Substitutions at the interface between a nanobody and a cyclic nucleotide-binding domain protein from Bacillota

Target, cyclic nucleotide-binding domain protein: MKEIVEKDRLEYFFGEQQAHFRQRPPVIKLVEFEKGEILNDPLKPLDRFYILVRGSVSIYNLTEDGSIRYISKASSGTLLGDMEFSGAGNQSFYIEAAETVLCLAMPFRENLDILENDPVFLRFVLRQLAGKLSLSAVMTASAQTLEEKVLFFLGKIQTDHTISSVNQAFQALHCSRRQLQRVLKKLCDEGLIIKTGRGCYRLKE
Starting nanobody: QVQLQESGGGLVQAGGSLRLSCAASGSNISQNPAGWYRQAPGKQREFVAISLLSRIQYAGSVKGRFTISRDNAKNTVYLQMNSLEPEDTAVYYCNVFRAGEHYWGQGTQVTVSA

The two are predicted to dock like this:
């Protein structure tokens, strides 16, 4: 993680996110993560917020048997530190920069008094937590068909409403690659999703 | 764009020790999940150990005997294997998960004689 000290760049990116605040946070910085850097450690609570403003991250967890379980991709507008802020514990997912990522960083110590009393920011936090809850619910649902899981994944989990890699998606959906490819073809034939390239699909809407 | 090279395998008597190394090139892996897996003849590849930031996990069969560690200055992951048993005989593979992709080494043979 590296601080970007140019004030014009900080103000540009804060301007993109300012609708989430009634009042500017007293201490806000622009930081950069290189491709492959981890943004959080679930075993060490974050002491700050991050808001993603450029680039994308891969979200995954580590299972009890040491396997990596890829969950999703997220980009601009994603908030980190919301679990710690709300007292809900640490988030159980690892978040890794898939490319160069820029974040707004807001340390809790200097910002909590203002942010705790900002109803616009609190609504933003609620939306972020609700999104994470929806992701967790889909990942643990045992009664849904694979078709239902794919449509929920595209509609509610993926912020851009796409699958950009079948190889990553079948791991997130807890199925085989062949099962997922069969279902994706069926959903395309039914007109519910659109193939946008090799291994790439989006929700039709 | 990560290349992994395992080394340190060989023949050892039961009760002996070996240290495996996994040298990474192409990208810095200091913050990525890096681990060891093994495959005995006629068996499926199985988890041995993994390191990710503050988190370290071991398979139950090796816990207390094997230790995973890192030297981030050398971009290298280690597996210290103590109290080796014949059942530990396998090809040991290094794996790194980075930017949504799994990278594997070619493996190093470990043979434990009775």

Structures and binding outcomes alike are computed estimates, and none has been measured. Residues are numbered sequentially along each chain shown, not by an antibody scheme.

The site on the target combines strand residues, among them Y60, L62, I68, Y94 and E96, with loop residues that include K35, G36, I38, D41, L43 and K44. Its middle is largely greasy, and its edges carry charge. In the starting model, the binder's first loop (CDR1) places Q31 and N32 in hydrogen bonds with the target's I38 and G36 backbones, N32 also bonds to E96, and P33 rests on Y60 and I68. The second loop (CDR2) runs from I50 to Q57 across L62, Y94 and the D41 to K44 stretch. The third (CDR3) sets F97 against Y60 and I68, R98 and A99 near K35, and H102 on I68. The framework residues Y37 and F47 reach G66. This design is the first reference.

Step 1 combines N32L/S54V/R98F. In the reference, N32 hydrogen-bonds to the G36 backbone and to E96, S54 bonds to D41 and K44 and touches L43, and R98 bonds to the K35 backbone while lying on G36. Should N32L/S54V/R98F be adopted, the target is predicted to be held far more weakly, so the reference stays. The new side chains have no reliable modelled placement. A likely factor is N32L, since leucine cannot replace the hydrogen bonds of asparagine.

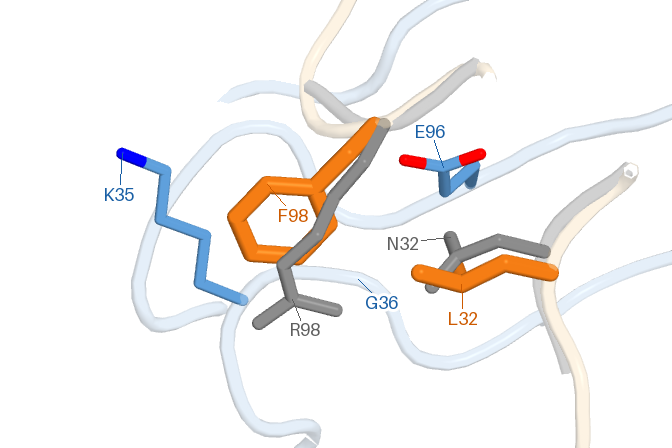
N32L and R98F near target residues K35, G36 and E96, with old side chains gray, new ones orange and target residues blue. Only one of the repeated predictions is pictured each time, with dashes for its possible hydrogen bonds; the text counts only contacts that most of the models share.

Step 2 combines R55K/F97S/A99L. R55 packs on the target's L43 and L62 and bonds to the L62 backbone, F97 covers Y60 and I68, and A99 sits on K35 with a hydrogen bond from its own backbone to E96. The read on R55K/F97S/A99L is a probable loss in predicted affinity, and the reference is kept. The model does not settle where the replacements lie. Serine at 97 offers little greasy surface to Y60 and I68, which may account for part of the loss.

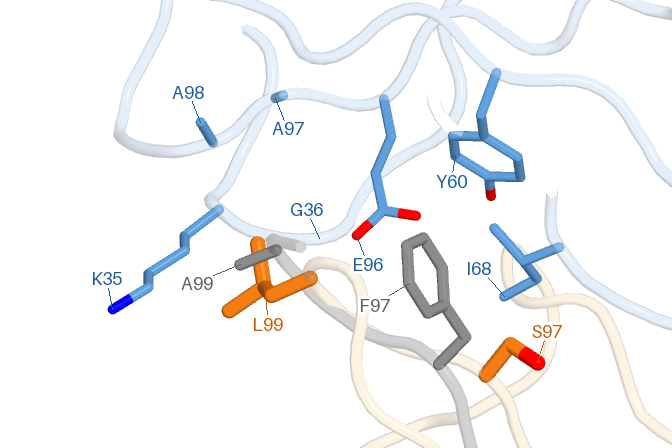
F97S and A99L near target residues K35, G36, Y60, I68, E96, A97 and A98.

Step 3 combines A99I/G100S. A99 has the contacts just described, and G100 only grazes the target's E96 and Q168. Against the reference, A99I/G100S is predicted to leave a poorer binder, and the reference is unchanged. Neither new residue can be positioned with confidence. Both substitutions add bulk where the reference has very small residues, so crowding is a plausible cause.

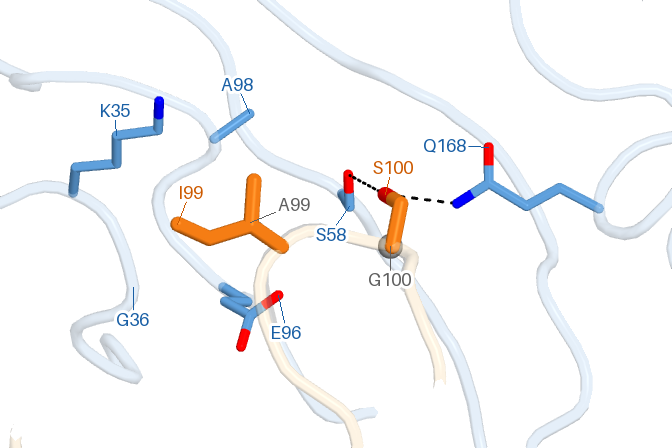
A99I and G100S near target residues K35, G36, S58, E96, A98 and Q168.

Step 4 combines R55N/R98F. R55 lies on L43 and L62 and bonds to the L62 backbone, while R98 bonds to the K35 backbone and packs on G36. Should R55N/R98F be adopted, the target is predicted to be held far more tightly, and the pair becomes the new reference. N55 still packs on L62 and now hydrogen-bonds to Y94; F98 packs on K35 and G36. A99 also gains contact with A98, although S54 loses its hydrogen bonds to D41 and K44. Removing a positive charge beside K35 probably helps, but the pair was modelled together and the gain cannot be divided between them.

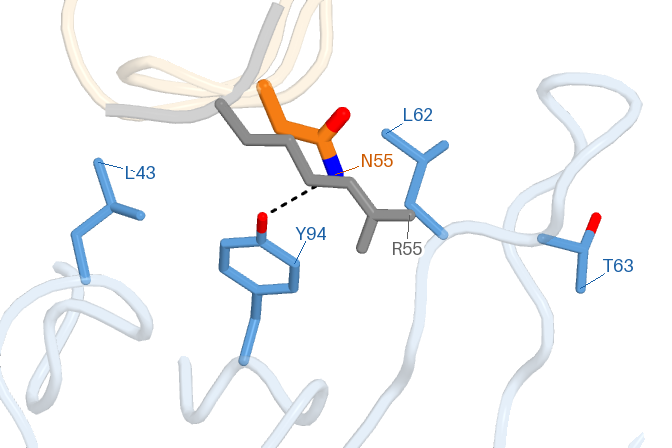
R55N near target residues L43, L62, T63 and Y94.

Step 5 combines N32S/L52Y. N32 bonds to the G36 backbone and to E96, and L52 packs on the target's Y94. The read on N32S/L52Y is a probable loss in predicted affinity, and a large one; the reference stands. No dependable pose emerges for either side chain. Serine is polar but shorter than asparagine, so it may not reach both partners.

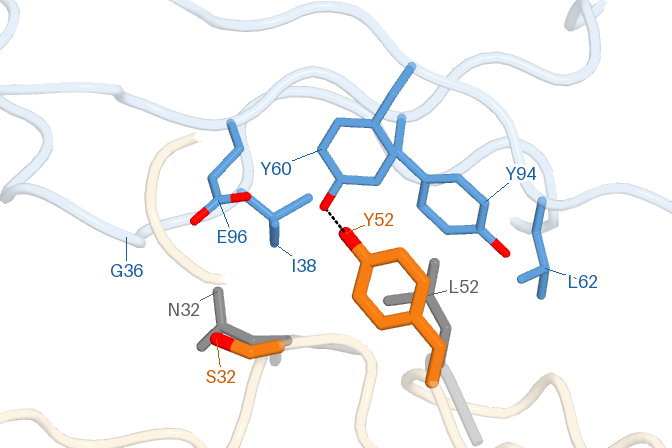
N32S and L52Y near target residues G36, I38, Y60, L62, Y94 and E96.

Step 6 combines P33F/L52M/F98M. P33 packs on Y60 and I68, L52 on Y94, and F98 on K35 and G36. Against the reference, P33F/L52M/F98M is predicted to leave a poorer binder, and the reference is retained. F33 spreads over L62, I68 and Y94, and M52 reaches I38 as well as Y94, but M98 keeps no steady contact. S54 regains a hydrogen bond to D41, while Q31 loses its bond to I38 and N32 loses both of its own. The added greasy contact probably does not repay those lost hydrogen bonds.

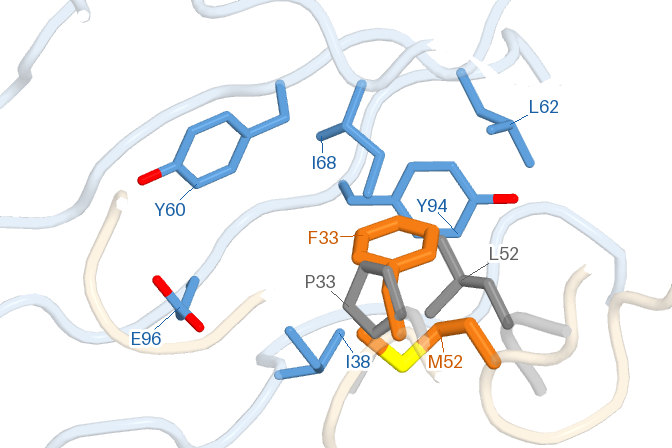
P33F and L52M near target residues I38, Y60, L62, I68, Y94 and E96.

Step 7 combines I50E/S54I/F97W. I50 packs on L62 and G66, S54 now merely skims L43, and F97 covers Y60 and I68. Should I50E/S54I/F97W be adopted, the target is predicted to be held far more weakly, and the reference remains. The modelled positions of the new side chains are too uncertain to interpret. Glutamate at 50 would bring a negative charge to greasy L62, a probable penalty.

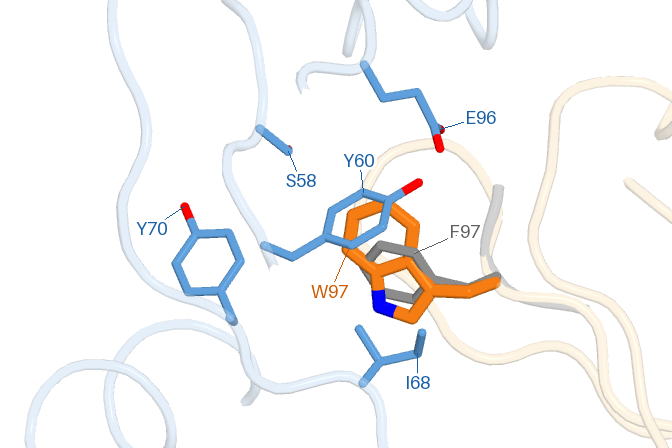
F97W laid onto the earlier design's pose, near target residues S58, Y60, I68, Y70 and E96.

Step 8 combines S54M/G100L/H102Y. S54 skims L43, G100 makes a backbone hydrogen bond to the target's Q168, and H102 packs on I68. The read on S54M/G100L/H102Y is a probable loss in predicted affinity, again large, and the reference is not replaced. The model offers no trustworthy arrangement for the three. All are larger than the residues they replace, so crowding is a reasonable suspicion.

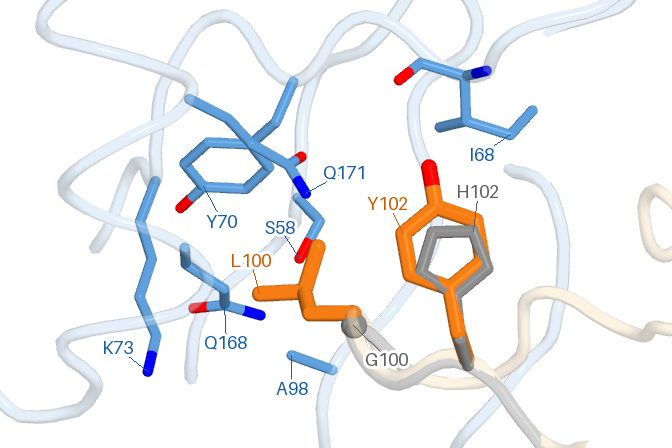
G100L and H102Y laid onto the earlier design's pose, near target residues S58, I68, Y70, K73, A98, Q168 and Q171.

Step 9 combines N55L/A99S. N55 packs on L62 and bonds to Y94; A99 packs on K35 and A98 and makes its backbone bond to E96. Against the reference, N55L/A99S is predicted to leave a much poorer binder, and the reference holds. L55 gains greasy contact with P42, L43 and L62 but gives up the bond to Y94. S99 keeps the backbone bond yet loses its packing. The missing polar contact with Y94 is one likely cost.

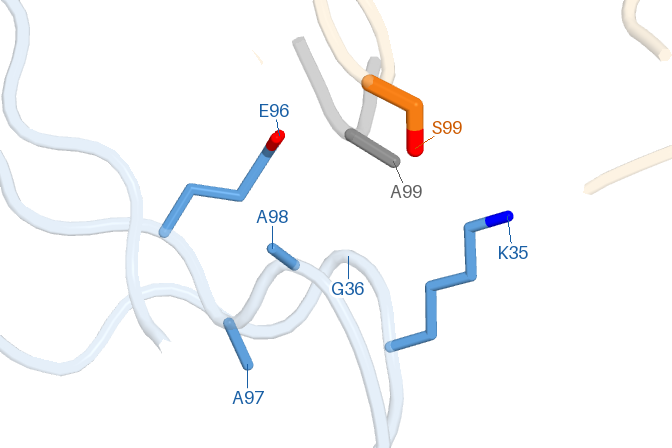
A99S near target residues K35, G36, E96, A97 and A98.

Step 10 combines Q31M/S54N/F97I. Q31 bonds to the I38 backbone, S54 skims L43, and F97 lies on Y60 and I68. Should Q31M/S54N/F97I be adopted, the target is predicted to be held far more weakly, and the reference carries on. None of the replacements is placed clearly. Methionine lacks the amide with which glutamine bonds to I38, which may contribute.

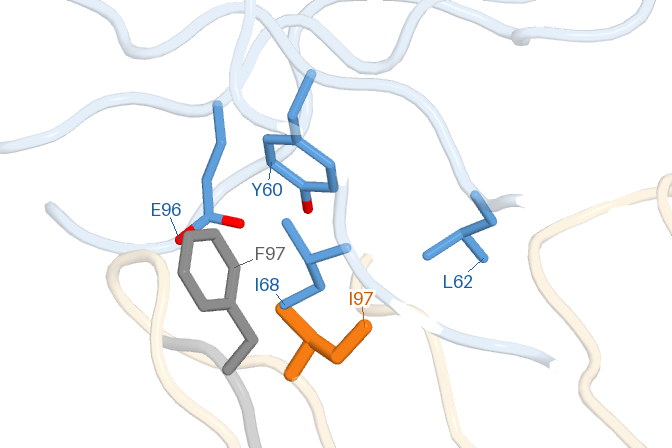
F97I near target residues Y60, L62, I68 and E96.

Step 11 combines P33L/F97R/A99L. P33 and F97 both pack on Y60 and I68, and A99 holds K35, A98 and E96 as before. The read on P33L/F97R/A99L is a probable loss in predicted affinity, and the reference stays in place. R97 forms a salt bridge with E96 and still touches I68, L33 packs on L62 and I68, and L99 keeps only K35. S54 bonds to D41, but the hydrogen bonds of Q31 and N32 disappear, as does the one from residue 99 to E96. The new salt bridge probably does not offset these losses.

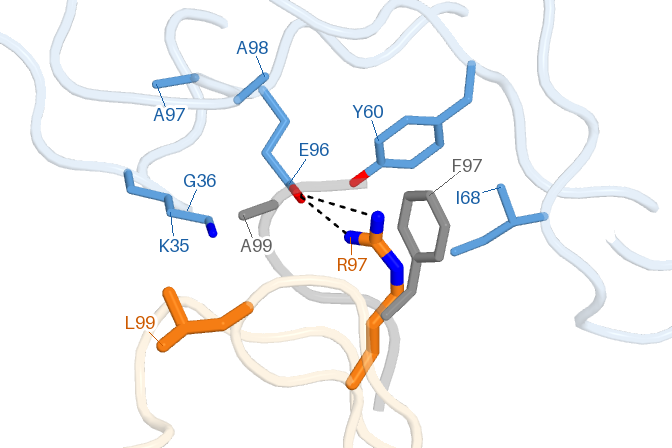
F97R and A99L near target residues K35, G36, Y60, I68, E96, A97 and A98.

Step 12 combines I50T/L53Y/F97Y. I50 packs on L62 and G66, L53 on Y94, and F97 on Y60 and I68. Against the reference, I50T/L53Y/F97Y is predicted to leave a much poorer binder, and the reference is kept. The new contacts cannot be read reliably. Each substitution brings a hydroxyl group to a position that was purely greasy, which probably suits this surface less well.

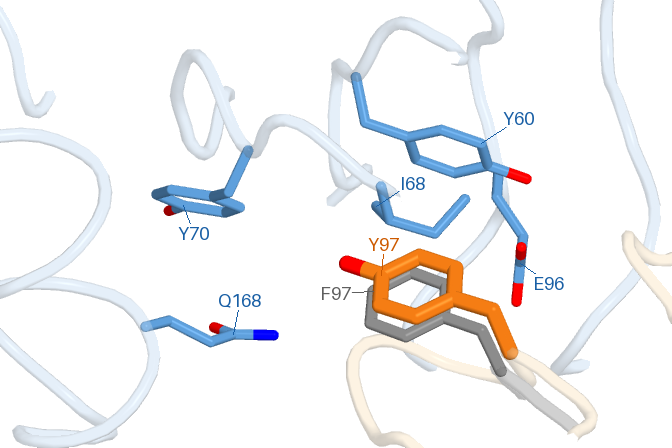
F97Y near target residues Y60, I68, Y70, E96 and Q168.

Step 13 combines S54T/E101W/H102F. S54 skims L43, E101 lightly touches the target's S165 and Q168, and H102 packs on I68. Should S54T/E101W/H102F be adopted, the target is predicted to be held far more weakly, and the reference stands. Yet W101 packs on S165 and Q168, F102 on I68 and Q171, and N55 picks up L43, while T54 adds little. The contacts do not explain this result.

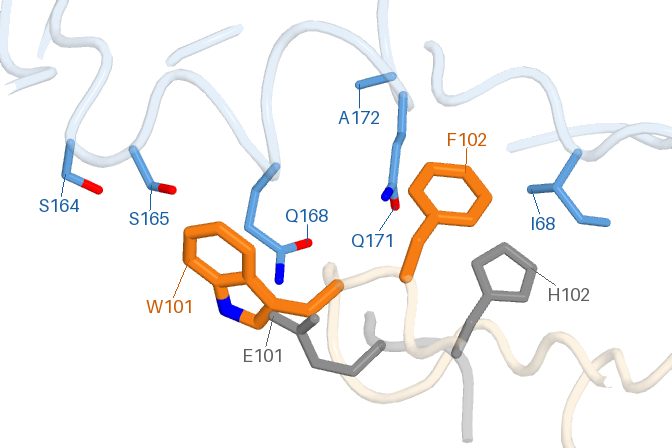
E101W and H102F near target residues I68, S164, S165, Q168, Q171 and A172.

Step 14 combines I50L/L52V/S54D. I50 packs on L62 and G66, L52 on Y94, and S54 still only skims L43. The read on I50L/L52V/S54D is a probable gain in predicted affinity, and the trio becomes the new reference. L50 keeps the contacts of isoleucine, V52 touches L62 as well as Y94, and D54 forms a salt bridge with K44; Q57 loses its packing on L62. The opposite charges of D54 and K44 offer a likely reason, though the three substitutions are not separated.

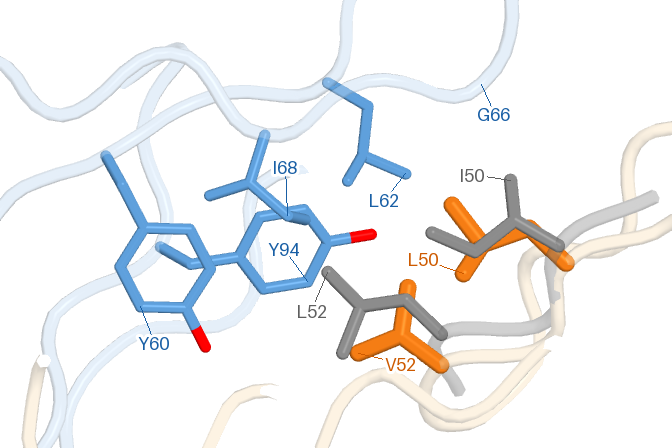
I50L and L52V near target residues Y60, L62, G66, I68 and Y94.

Step 15 combines V52P/D54E. V52 packs on L62 and Y94, and D54 pairs with K44. Against the reference, V52P/D54E is predicted to leave a much poorer binder, and the reference is unchanged. Neither side chain has a settled position. Glutamate keeps the negative charge, so charge alone does not account for the loss; rigid proline may disturb the loop.

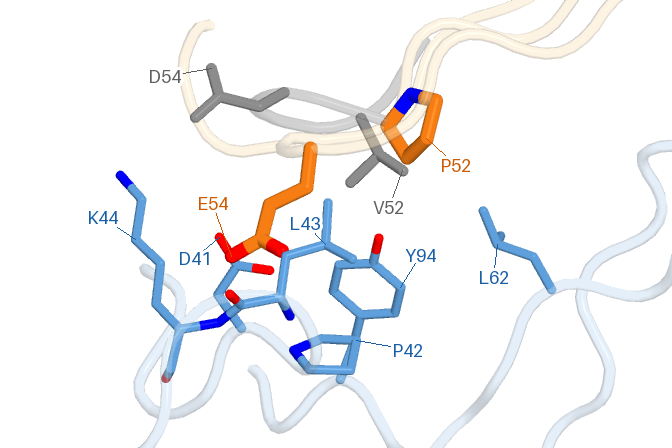
V52P and D54E laid onto the earlier design's pose, near target residues D41, P42, L43, K44, L62 and Y94.

Step 16 combines Q31N/L53N/H102G. Q31 bonds to the I38 backbone, L53 packs on I38 and D41, and H102 rests on I68. Should Q31N/L53N/H102G be adopted, the target is predicted to be held far more weakly, and the reference remains. The model gives no firm view of the replacements. Each is smaller than the residue it replaces, so lost reach and contact are the probable cause.

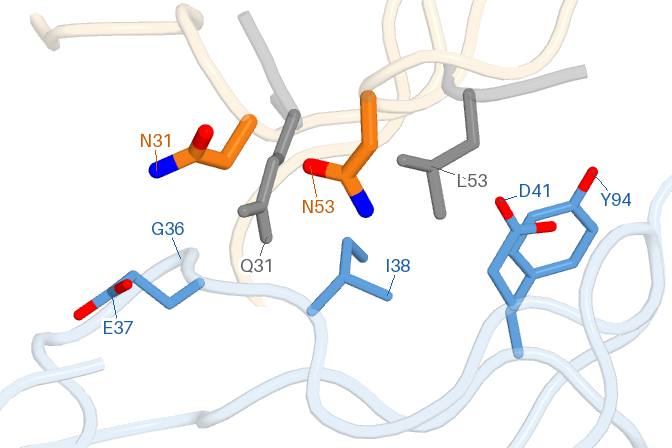
Q31N and L53N near target residues G36, E37, I38, D41 and Y94.

The best design overall is therefore the reference set at step 14, which differs from the start by I50L/L52V/S54D/R55N/R98F. It is predicted to bind far better than the start, and its modelled interface carries moderate confidence.

Final nanobody: QVQLQESGGGLVQAGGSLRLSCAASGSNISQNPAGWYRQAPGKQREFVALSVLDNIQYAGSVKGRFTISRDNAKNTVYLQMNSLEPEDTAVYYCNVFFAGEHYWGQGTQVTVSA

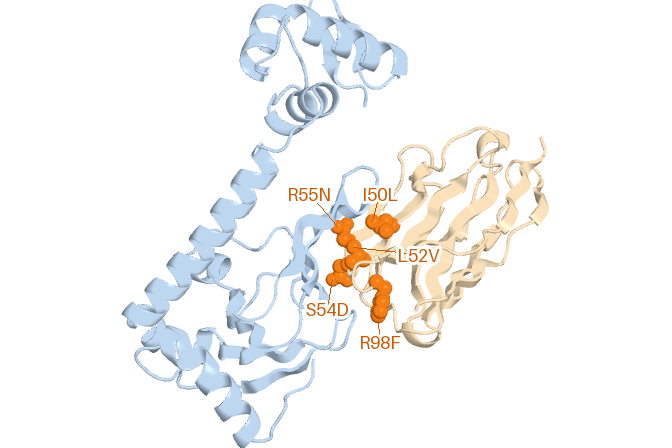
The whole final complex, with the target pale blue, the binder pale orange and the side chains that differ from the start as orange spheres.

Taken together, the predictions favor a binder that matches the greasy middle of this site and satisfies its polar edges. Because every step changes several residues, the lessons for single positions remain tentative. In CDR1, they favor Q31 and N32, whose side chains bond to the I38 and G36 backbones and, for N32, to E96; no replacement tried at either position fares well. P33 suits Y60 and I68, and larger greasy residues there bring no predicted gain.

In CDR2, positions 50 and 52 favor modest aliphatic side chains against L62, G66 and Y94, with leucine and valine in the best design. Acidic or hydroxyl-bearing residues at 50, and tyrosine, methionine or proline at 52, appear only in poorer combinations. Leucine is favored at 53. Aspartate at 54 can pair with K44, whereas glutamate is untested apart from proline at 52. Asparagine at 55 packs on or lies near L62 and bonds to Y94; lysine and leucine there accompany losses.

In CDR3, phenylalanine at 97 is favored over every polar, charged, aliphatic or larger aromatic replacement tried. Phenylalanine at 98 suits K35 and G36, but it does not rescue the combination that removes N32. A99 and G100 are best kept small, and H102 is best left on I68. What the predictions advise against is trading the CDR1 hydrogen bonds for extra greasy contact, placing charge or hydroxyl groups against L62, and adding bulk near K35.